The surface covered by the binder ran along a charged helix of the target and took in an adjoining loop, part of a second helix and a short stretch of strand. The target was a polymerase nucleotidyl transferase domain-containing protein from Methanosarcinales, and the binder was an antibody Fv. All structures and outcomes here were computed predictions, untested by experiment.

Target sequence: MNREEIAKEFADRILSRFEDRIEKIILFGSVARGESGANSDIDVLVVTRQKDIGTMKEICGVAYDVSIRHFTGISPKIYSHDEIVRSLRVMTTFIEEILNDEVPLHGSIRDYRAAT

Starting antibody: VH: DVQLQESGPSLVKPSQTLSLTCSVTGDSIKGRRWSWIRKFPGNRLEYMGYVRSSVIDGYNPSLKSRISITRDTSKNQYYLDLNSVTTEDTATYYCANLTKDYWGQGTLVTVSA VL: DIVLTQSPATLSVTPGNSVSLSCRASQSISNELHWYQQKSHESPRLLIKFTSTLMSGIPSRFSGSGSGTDFTLSINSVETEDFGMYFCQQTYSQHGTFGGGTKLEIK

The two are predicted to dock like this:
């Protein structure tokens, strides 16, 4: 199973568990650019509706389980809706890199820019 | 109340494509996992695959070369296309959301010359 | 692929007696094993999810147990409405497989 397929499995599992609490799931970084090496992590942005430590912990748990099953590291970057909108407004370096590399698995952070 | 209903032909000739529609009422199909399951003569069930979005889907490996499951959110429908059918594809086809335990009534499709 | 083997294929029982249906997985699937019932001319119905969690509206005479590779559906004091097909399903893999089924019929 290739790394993009593993990222899709991760997205599907968290959407099945937390549908109402997840807004966006975006593959980015070296895997999204097609530049990953043998030891590269799979970088996935997860945007939650609200900032919630319990939900963040559960998402990390799913990332760990999928990582173990496939012997591949999933590195979730978990931010709330408000944190992403704020980052887009100021156009941080992080969000610029996401916008350039974005491979949407669920929704797109560009949707937030269209609303503003 | 959520309702699922299968529609499509009841008879398909070998080598043709079997195309079915599942119409969903009472809930939006967006963001949810929607599956196709079939029951063969002799009462064996087979999970065929699912669609959640244009990016997230999954197929039974035994069917992967000839199955496609797609959706149309504007019509609140999702679809099964099974290519190159044989008489062994004769079955009752169900659409379902397994997480919510929503099922259609099932539709019998016979593959016969 | 994960194969689920259900036994027996057919189980004949007099109403009022208790039965156990077996589902065996070809590899460990943790607790990700679910039980469905399908009566004649009806769609399948989920009875038990995650090995032992009884679905709302399902009679308490149904129970599930097991772990890893060996799973059991138990029906205490079978009623006439319980006759039909029973299937196990695993969701440990993405495409989730069904077992071959057990037909519960009147003796």
């Amino acid at each position: 199973m290739n790394r993009e397929e593993i990222a899709k499995e991760f997205a599907d599992r968290i959407l099945s568990r937390f549908e109402d609490r997840i807004e966006k799931i975006i593959l980015f970084g070296s895997v999204a650019r097609g530049e990953s090496g043998a030891n590269s992590d799979i970088d996935v942005l997860v945007v939650t509706r609200q900032k919630d430590i319990g939900t963040m912990k559960e998402i990390c748990g799913v990332a760990y389980d999928v990582s173990i099953r496939h012997f591949t590291g999933i590195s979730p970057k978990i931010y709330s809706h408000d944190e992403i909108v704020r980052s887009l407004r100021v156009m941080t370096t992080f969000i610029e890199e996401i916008l350039n590399d974005e491979v949407p698995l669920h929704g797109s952070i560009r949707d937030y820019r269209a609303a503003t | 109340d959520v309702q699922l209903q299968e529609s499509g032909p009841s008879l398909v000739k070998p080598s043709q494509t079997l195309s079915l529609t599942c119409s969903v009422t009472g809930d939006s199909i967006k963001g949810r996992r929607w599956s196709w399951i079939r029951k063969f003569p002799g009462n064996r069930l087979e999970y065929m695959g699912y669609v959640r979005s244009s990016v997230i889907d999954g197929y039974n490996p035994s069917l992967k070369s000839r199955i496609s499951i797609t959706r149309d959110t504007s019509k609140n429908q999702y679809y099964l296309d099974l290519n190159s059918v044989t008489t062994e594809d004769t079955a009752t086809y169900y659409c379902a959301n397994l997480t919510k335990d929503y099922w259609g009534q099932g539709t019998l499709v016979t593959v016969s010359a | 692929d994960i194969v689920l083997t259900q036994s027996p294929a057919t189980l004949s029982v007099t109403p009022g007696n208790s039965v156990s249906l077996s589902c065996r997985a070809s590899q460990s699937i943790s607790n990700e094993l679910h039980w469905y019932q399908q009566k004649s001319h009806e769609s399948p119905r989920l009875l038990i999810k995650f090995t032992s969690t009884l679905m709302s509206g399902i009679p308490s005479r149904f129970s599930g147990s097991g772990s890893g590779t060996d799973f059991t559906l138990s029906i205490n004091s079978v009623e006439t409405e319980d006759f039909g097909m029973y299937f196990c399903q695993q969701t440990y893999s993405q495409h989730g497989t069904f077992g071959g089924g057990t037909k519960l019929e009147i003796k």

Numbering runs sequentially along each chain. Antibody residues are marked heavy or light, and all others belong to the target.

At the start, heavy Arg33, Tyr50, Arg52 and Ile56 gathered around target Asp12. Heavy Arg32 paired with target Glu19, heavy Val55 lay against target Lys8 and Leu105, and light CDR3 met target Glu9, Arg13 and Arg69.

The first variant combined heavy R33I, heavy Y50E and light T91S. Heavy Arg33 had formed a salt bridge with target Asp12, heavy Tyr50 had hydrogen-bonded to it, and light Thr91 had grazed Arg13. Predicted affinity decreased sharply, and no reliable binding mode emerged. Removing a positive charge while adding a negative one beside an aspartate probably created repulsion.

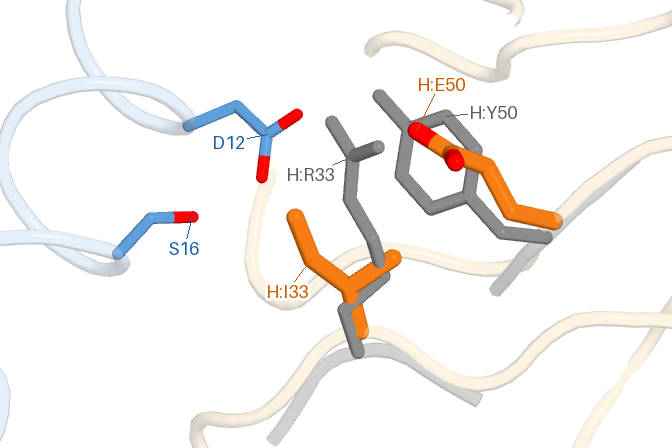
Heavy R33I and Y50E are overlaid on the earlier pose near Asp12 and Ser16, with old side chains gray, new ones orange and target residues blue. The close-ups each come from a single predicted structure, whose polar contacts are dashed; the text goes by what most predictions agree on, which may be fewer bonds.

Heavy Y50T came with light Y92R. The heavy tyrosine had rested on target Asp12, while the light one had packed against Arg69 and made backbone hydrogen bonds to Arg13 and Arg69. The result was a large decrease in predicted affinity, with an uncertain pose. Threonine may have been too short, and arginine would have faced like charges.

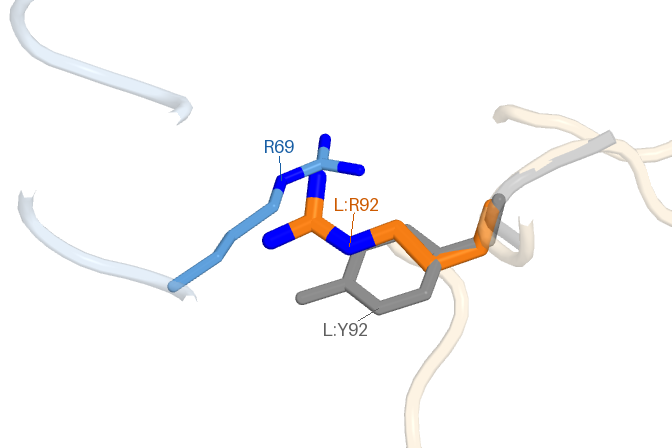
Light Y92R is overlaid on the earlier pose beside target Arg69.

Heavy R33K and V55S altered a salt bridge to target Asp12 and the packing against Lys8 and Leu105. Predicted affinity decreased, and the antibody could not be placed dependably. Lysine kept the charge but lacked arginine's flat, hydrogen-bonding guanidinium group, and serine offered little nonpolar surface. Either could have mattered.

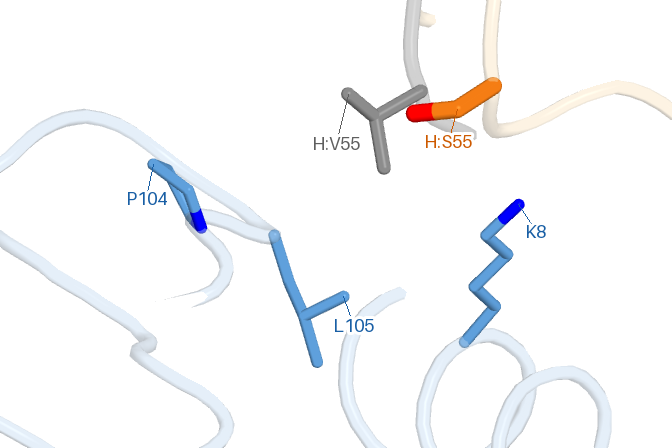
Heavy V55S is shown with target Lys8, Pro104 and Leu105.

Next came heavy R52H and I56F. Heavy Arg52 had bound the side chain and backbone of target Asp12, packed on Leu15 and hydrogen-bonded to Ser16, while heavy Ile56 had leaned on Asp12. Predicted affinity decreased greatly, leaving the pose unresolved. A short, mostly neutral histidine probably could not maintain that network, and phenylalanine may have added crowding.

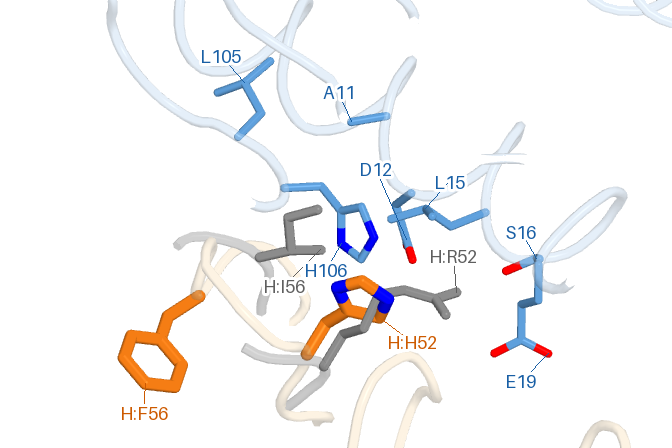
Heavy R52H and I56F are overlaid on the earlier pose near target Asp12, Leu15 and Ser16.

Heavy R32N and R33E replaced the arginines paired with target Glu19 and Asp12, respectively. A steep decrease in predicted affinity followed, without a credible pose. The loop had swung from positive toward negative while facing acidic residues, a likely mismatch.

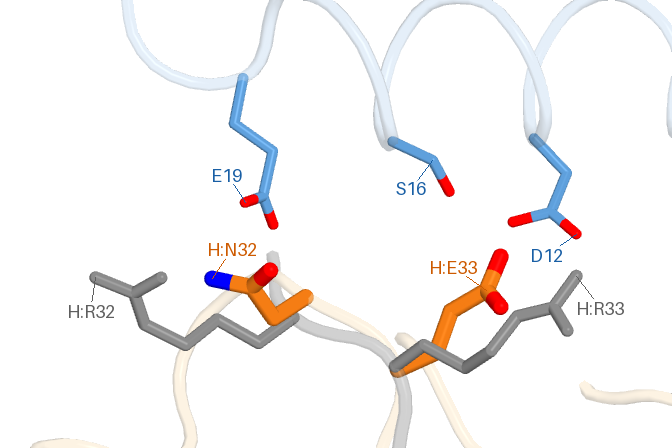
Heavy R32N and R33E are overlaid on the earlier pose near target Asp12 and Glu19.

Heavy Y50H, S53D and V55I changed the hydrogen bond partner of target Asp12, a serine that brushed Leu105, and the valine against Lys8 and Leu105. Predicted affinity decreased strongly, and the placement was unreliable. Shorter reach, a charge beside leucine and extra bulk were all possible causes.

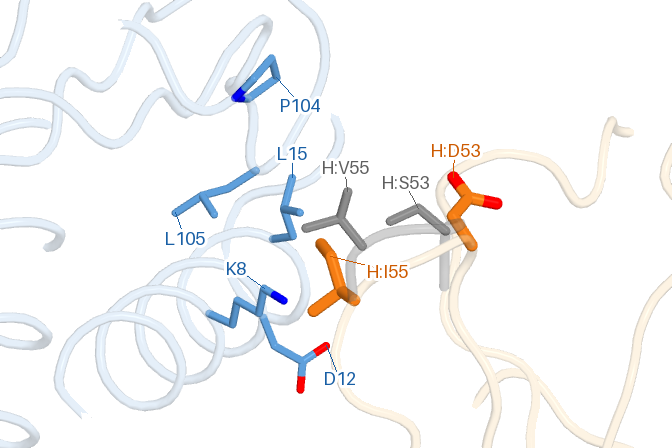
Heavy S53D and V55I appear with target Lys8, Pro104 and Leu105.

Heavy V55L and I56H changed the neighbors that packed on target Lys8 and Leu105 and on Asp12, respectively. Here predicted affinity decreased substantially, with no settled pose. The patch may have accommodated a longer side chain or a polar ring poorly.

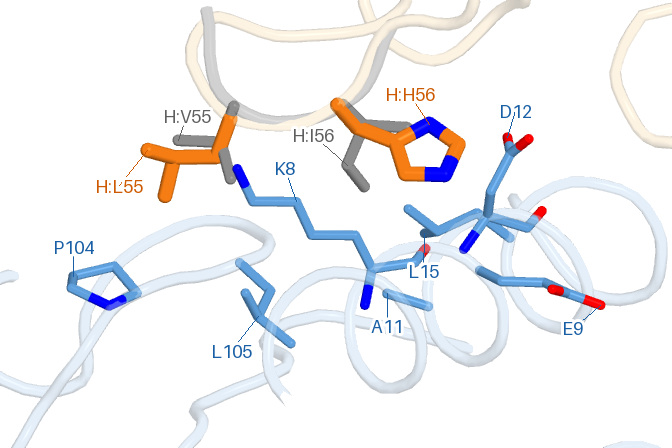
Heavy V55L and I56H are overlaid on the earlier pose near target Lys8, Asp12 and Leu105.

Heavy I56L was paired with heavy T99N. The isoleucine had packed on target Asp12, and the threonine had made no lasting contact. Predicted affinity increased, making this the best design so far. Heavy Leu56 now packed on target Lys8 and Ala11, and heavy Asn99 hydrogen-bonded to Ser16, although heavy Tyr50 lost its hydrogen bond to Asp12. Leucine's different branching probably suited those nonpolar surfaces, and asparagine's amide reached a polar partner. Both mutations were carried forward, and their effects were not separated.

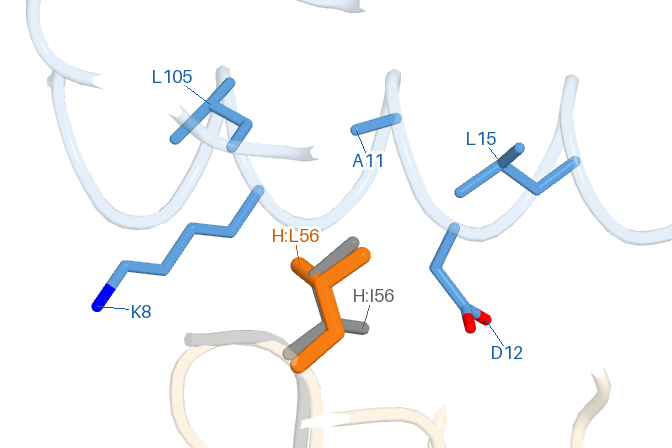
Heavy I56L is shown with target Lys8, Ala11 and Asp12.

On that background, heavy R32K and light E32Y changed the salt bridge to target Glu19 and those to Arg13 and Arg69. Predicted affinity decreased sharply, and the pose became doubtful. The heavy mutation preserved charge, so the likelier cause was removing the glutamate that balanced the target's arginines.

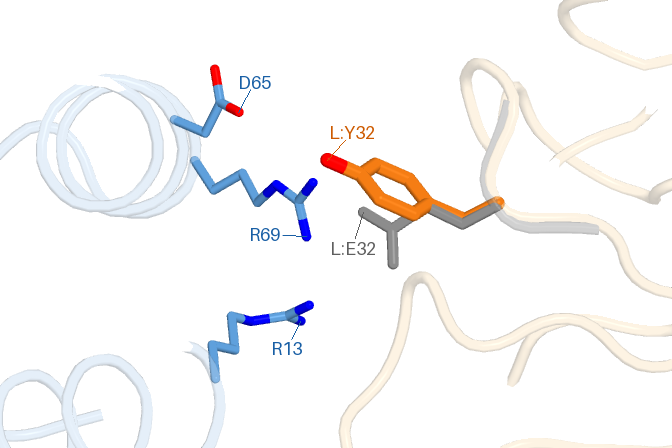
Light E32Y is overlaid on the earlier pose near target Arg13 and Arg69.

Heavy L56F and K100T replaced the leucine against target Lys8 and Ala11 and a lysine that only skimmed Glu19. The decrease in predicted affinity was large, with no trustworthy pose. The ring may have fitted badly, and threonine removed a positive charge near an acid.

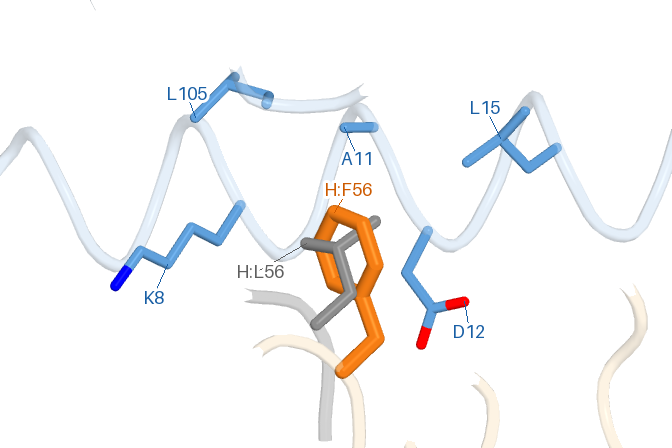
Heavy L56F appears beside target Lys8, Ala11 and Leu105.

Heavy K100R changed that same lysine near target Glu19, while light Q94M replaced a glutamine that packed on Glu9. This pair increased predicted affinity and gave the new best design so far. Heavy Arg100 formed a salt bridge with target Glu19, and light Met94 spread across Glu9, Asp12 and Arg13. Arginine's reach probably helped, as did methionine's flexible, nonpolar chain, since even charged residues offer carbon atoms to pack against.

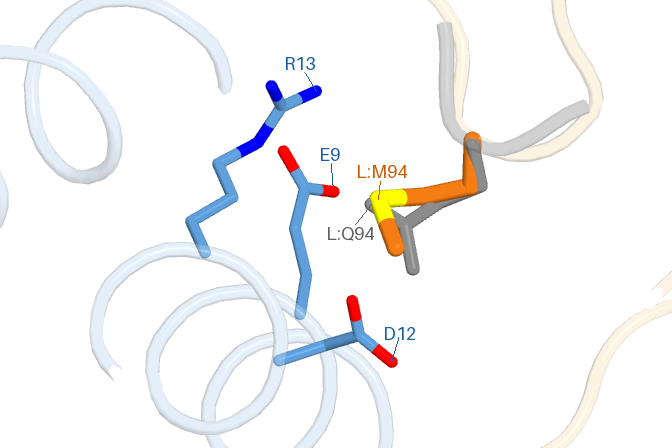
Light Q94M is shown with target Glu9, Asp12 and Arg13.

With both retained, heavy G31I and R33E changed a glycine with no stable contact and the arginine paired with target Asp12. Predicted affinity decreased heavily, and no clear pose remained. Glutamate probably repelled the aspartate, though isoleucine could also have strained the loop.

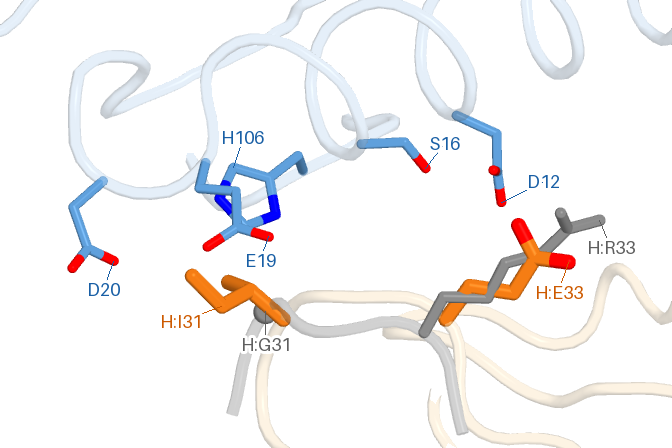
Heavy G31I and R33E are overlaid on the earlier pose near target Asp12, Glu19 and His106.

Light N31D and T51A changed residues that had no consistent contact with the target. Predicted affinity decreased. Yet light Asp31 gained a salt bridge with target Arg17, light Tyr92 regained a backbone hydrogen bond to Arg69, and light Ala51 stayed out of contact. The contacts did not explain this outcome, so added bonds alone were an unreliable guide.

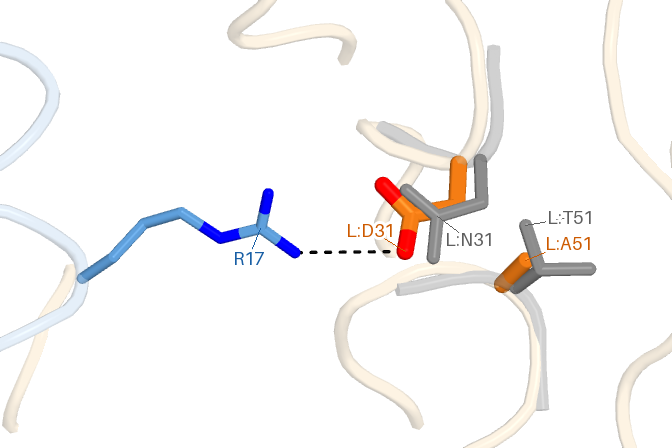
Light N31D and T51A are shown with target Arg17, the old binder overlaid on the new pose.

Heavy L56F returned alongside heavy R100L, affecting the packing on target Lys8 and Ala11 and a salt bridge to Glu19. A large decrease in predicted affinity came with an undetermined pose. Leucine could not pair with glutamate, and phenylalanine may again have been too bulky.

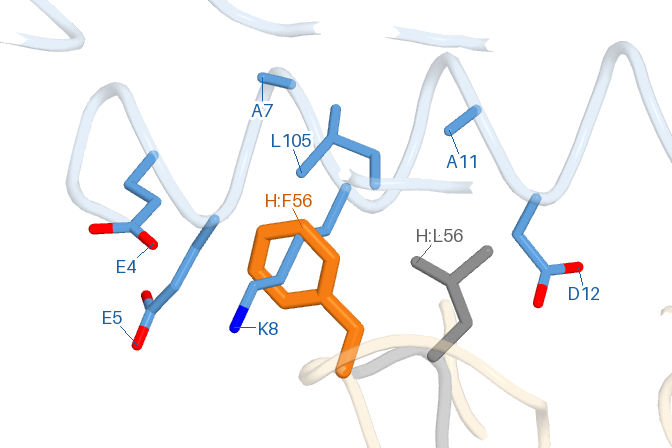
Heavy L56F is overlaid on the earlier pose near target Lys8, Ala11 and Asp12.

Heavy V55L and light M94Q replaced the valine against target Lys8 and Leu105 and the methionine across Glu9, Asp12 and Arg13. Predicted affinity decreased markedly. Heavy Leu55 merely brushed target Lys8 and Pro104, and light Gln94 packed only on Glu9. Packing had thinned at both sites, which probably explained the loss and showed that a larger residue need not make more contact.

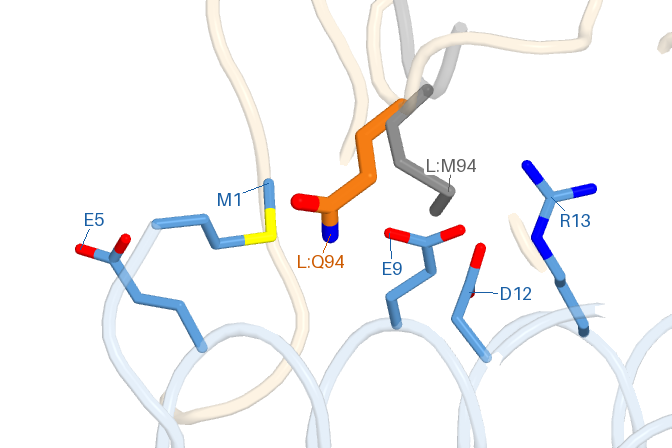
Light M94Q appears with target Glu9, Asp12 and Arg13.

Heavy G31D, heavy R32K and light S93T changed a glycine without regular contact, an arginine paired with target Glu19, and a serine that grazed Arg13. Predicted affinity increased, and this became the best design so far. Heavy Asp31 packed on target His106, heavy Lys32 held no persistent contact, and light Thr93 still only grazed Arg13. The new histidine contact may have helped, while heavy Arg100 probably made the lost salt bridge dispensable. All three mutations were kept, with none tested alone.

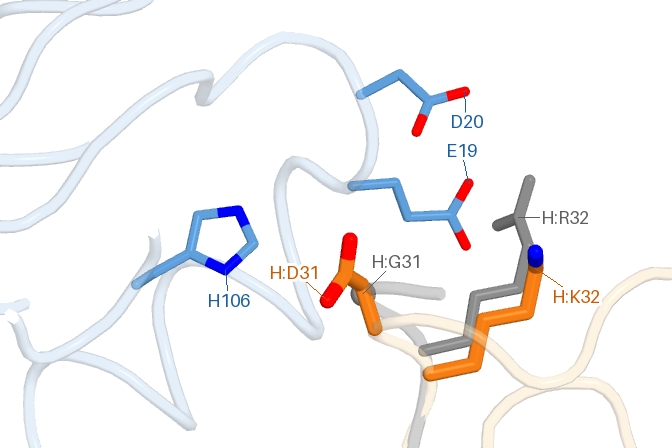
Heavy G31D and R32K are shown with target Glu19, Asp20 and His106.

Heavy R52K, heavy N99R and light M94R altered, in turn, the network around target Asp12, a hydrogen bond to Ser16, and the packing across Glu9, Asp12 and Arg13. Predicted affinity decreased steeply, without a convincing pose. Lysine probably could not reproduce arginine's bonding geometry, and the new arginines may have crowded the interface or repelled target Arg13.

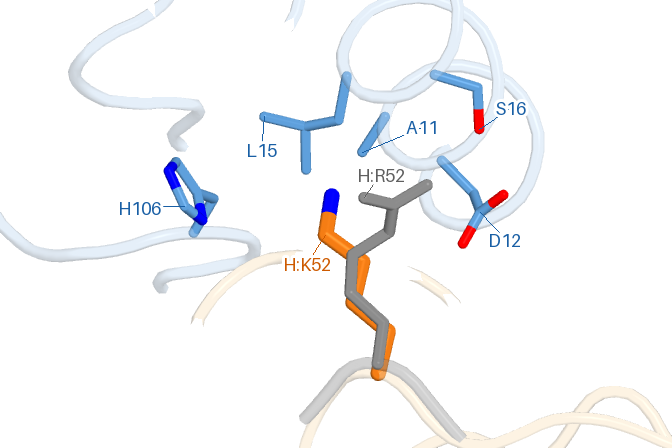
Heavy R52K is overlaid on the earlier pose near target Asp12, Leu15 and Ser16.

Heavy L56V and light T93Y replaced the leucine against target Lys8 and Ala11 and the threonine at the edge of Arg13. There was a large decrease in predicted affinity, and the binding mode was unclear. Valine may have fallen short, or tyrosine may have lacked room.

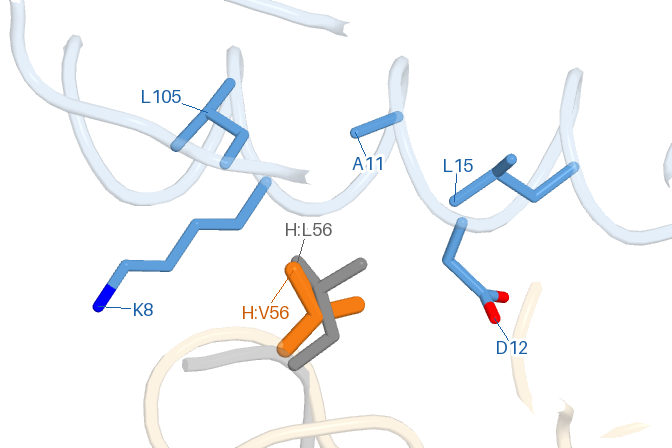
Heavy L56V appears with target Lys8, Ala11 and Asp12.

The best design overall therefore carried heavy G31D, R32K, I56L, T99N and K100R with light S93T and Q94M. Its predicted affinity had increased greatly over the start. Its interface was modelled with confidence and again included the hydrogen bond from heavy Tyr50 to target Asp12.

Final antibody: VH: DVQLQESGPSLVKPSQTLSLTCSVTGDSIKDKRWSWIRKFPGNRLEYMGYVRSSVLDGYNPSLKSRISITRDTSKNQYYLDLNSVTTEDTATYYCANLNRDYWGQGTLVTVSA VL: DIVLTQSPATLSVTPGNSVSLSCRASQSISNELHWYQQKSHESPRLLIKFTSTLMSGIPSRFSGSGSGTDFTLSINSVETEDFGMYFCQQTYTMHGTFGGGTKLEIK

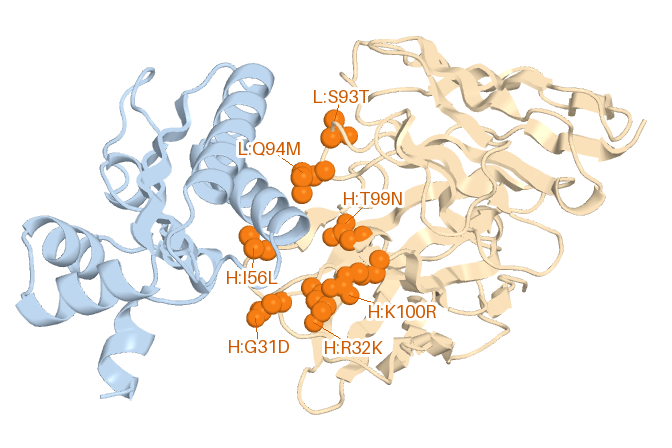
The final complex shows the target in pale blue, the binder in pale orange and the changed side chains as orange spheres.

Because mutations always came in groups, preferences at single positions remained inferences. The predictions favored surrounding target Asp12 with arginines at heavy 33 and 52 and tyrosine at heavy 50. They also favored arginine at heavy 100 for Glu19, asparagine at heavy 99 for Ser16, and possibly aspartate at heavy 31 beside His106. Target Arg13 and Arg69 were suited by glutamate at light 32, backbone hydrogen bonds from light 91 and 92, and tyrosine packing at light 92.

The favored nonpolar residues were closely matched in shape: valine at heavy 55 against Lys8 and Leu105, leucine at heavy 56 against Lys8 and Ala11, and methionine at light 94 along the helix. The predictions argued against acids facing Asp12, added positive charge near Arg13 and Arg69, rings at heavy 56, resizing heavy 55, and replacing the arginines at heavy 33 or 52, even with lysine.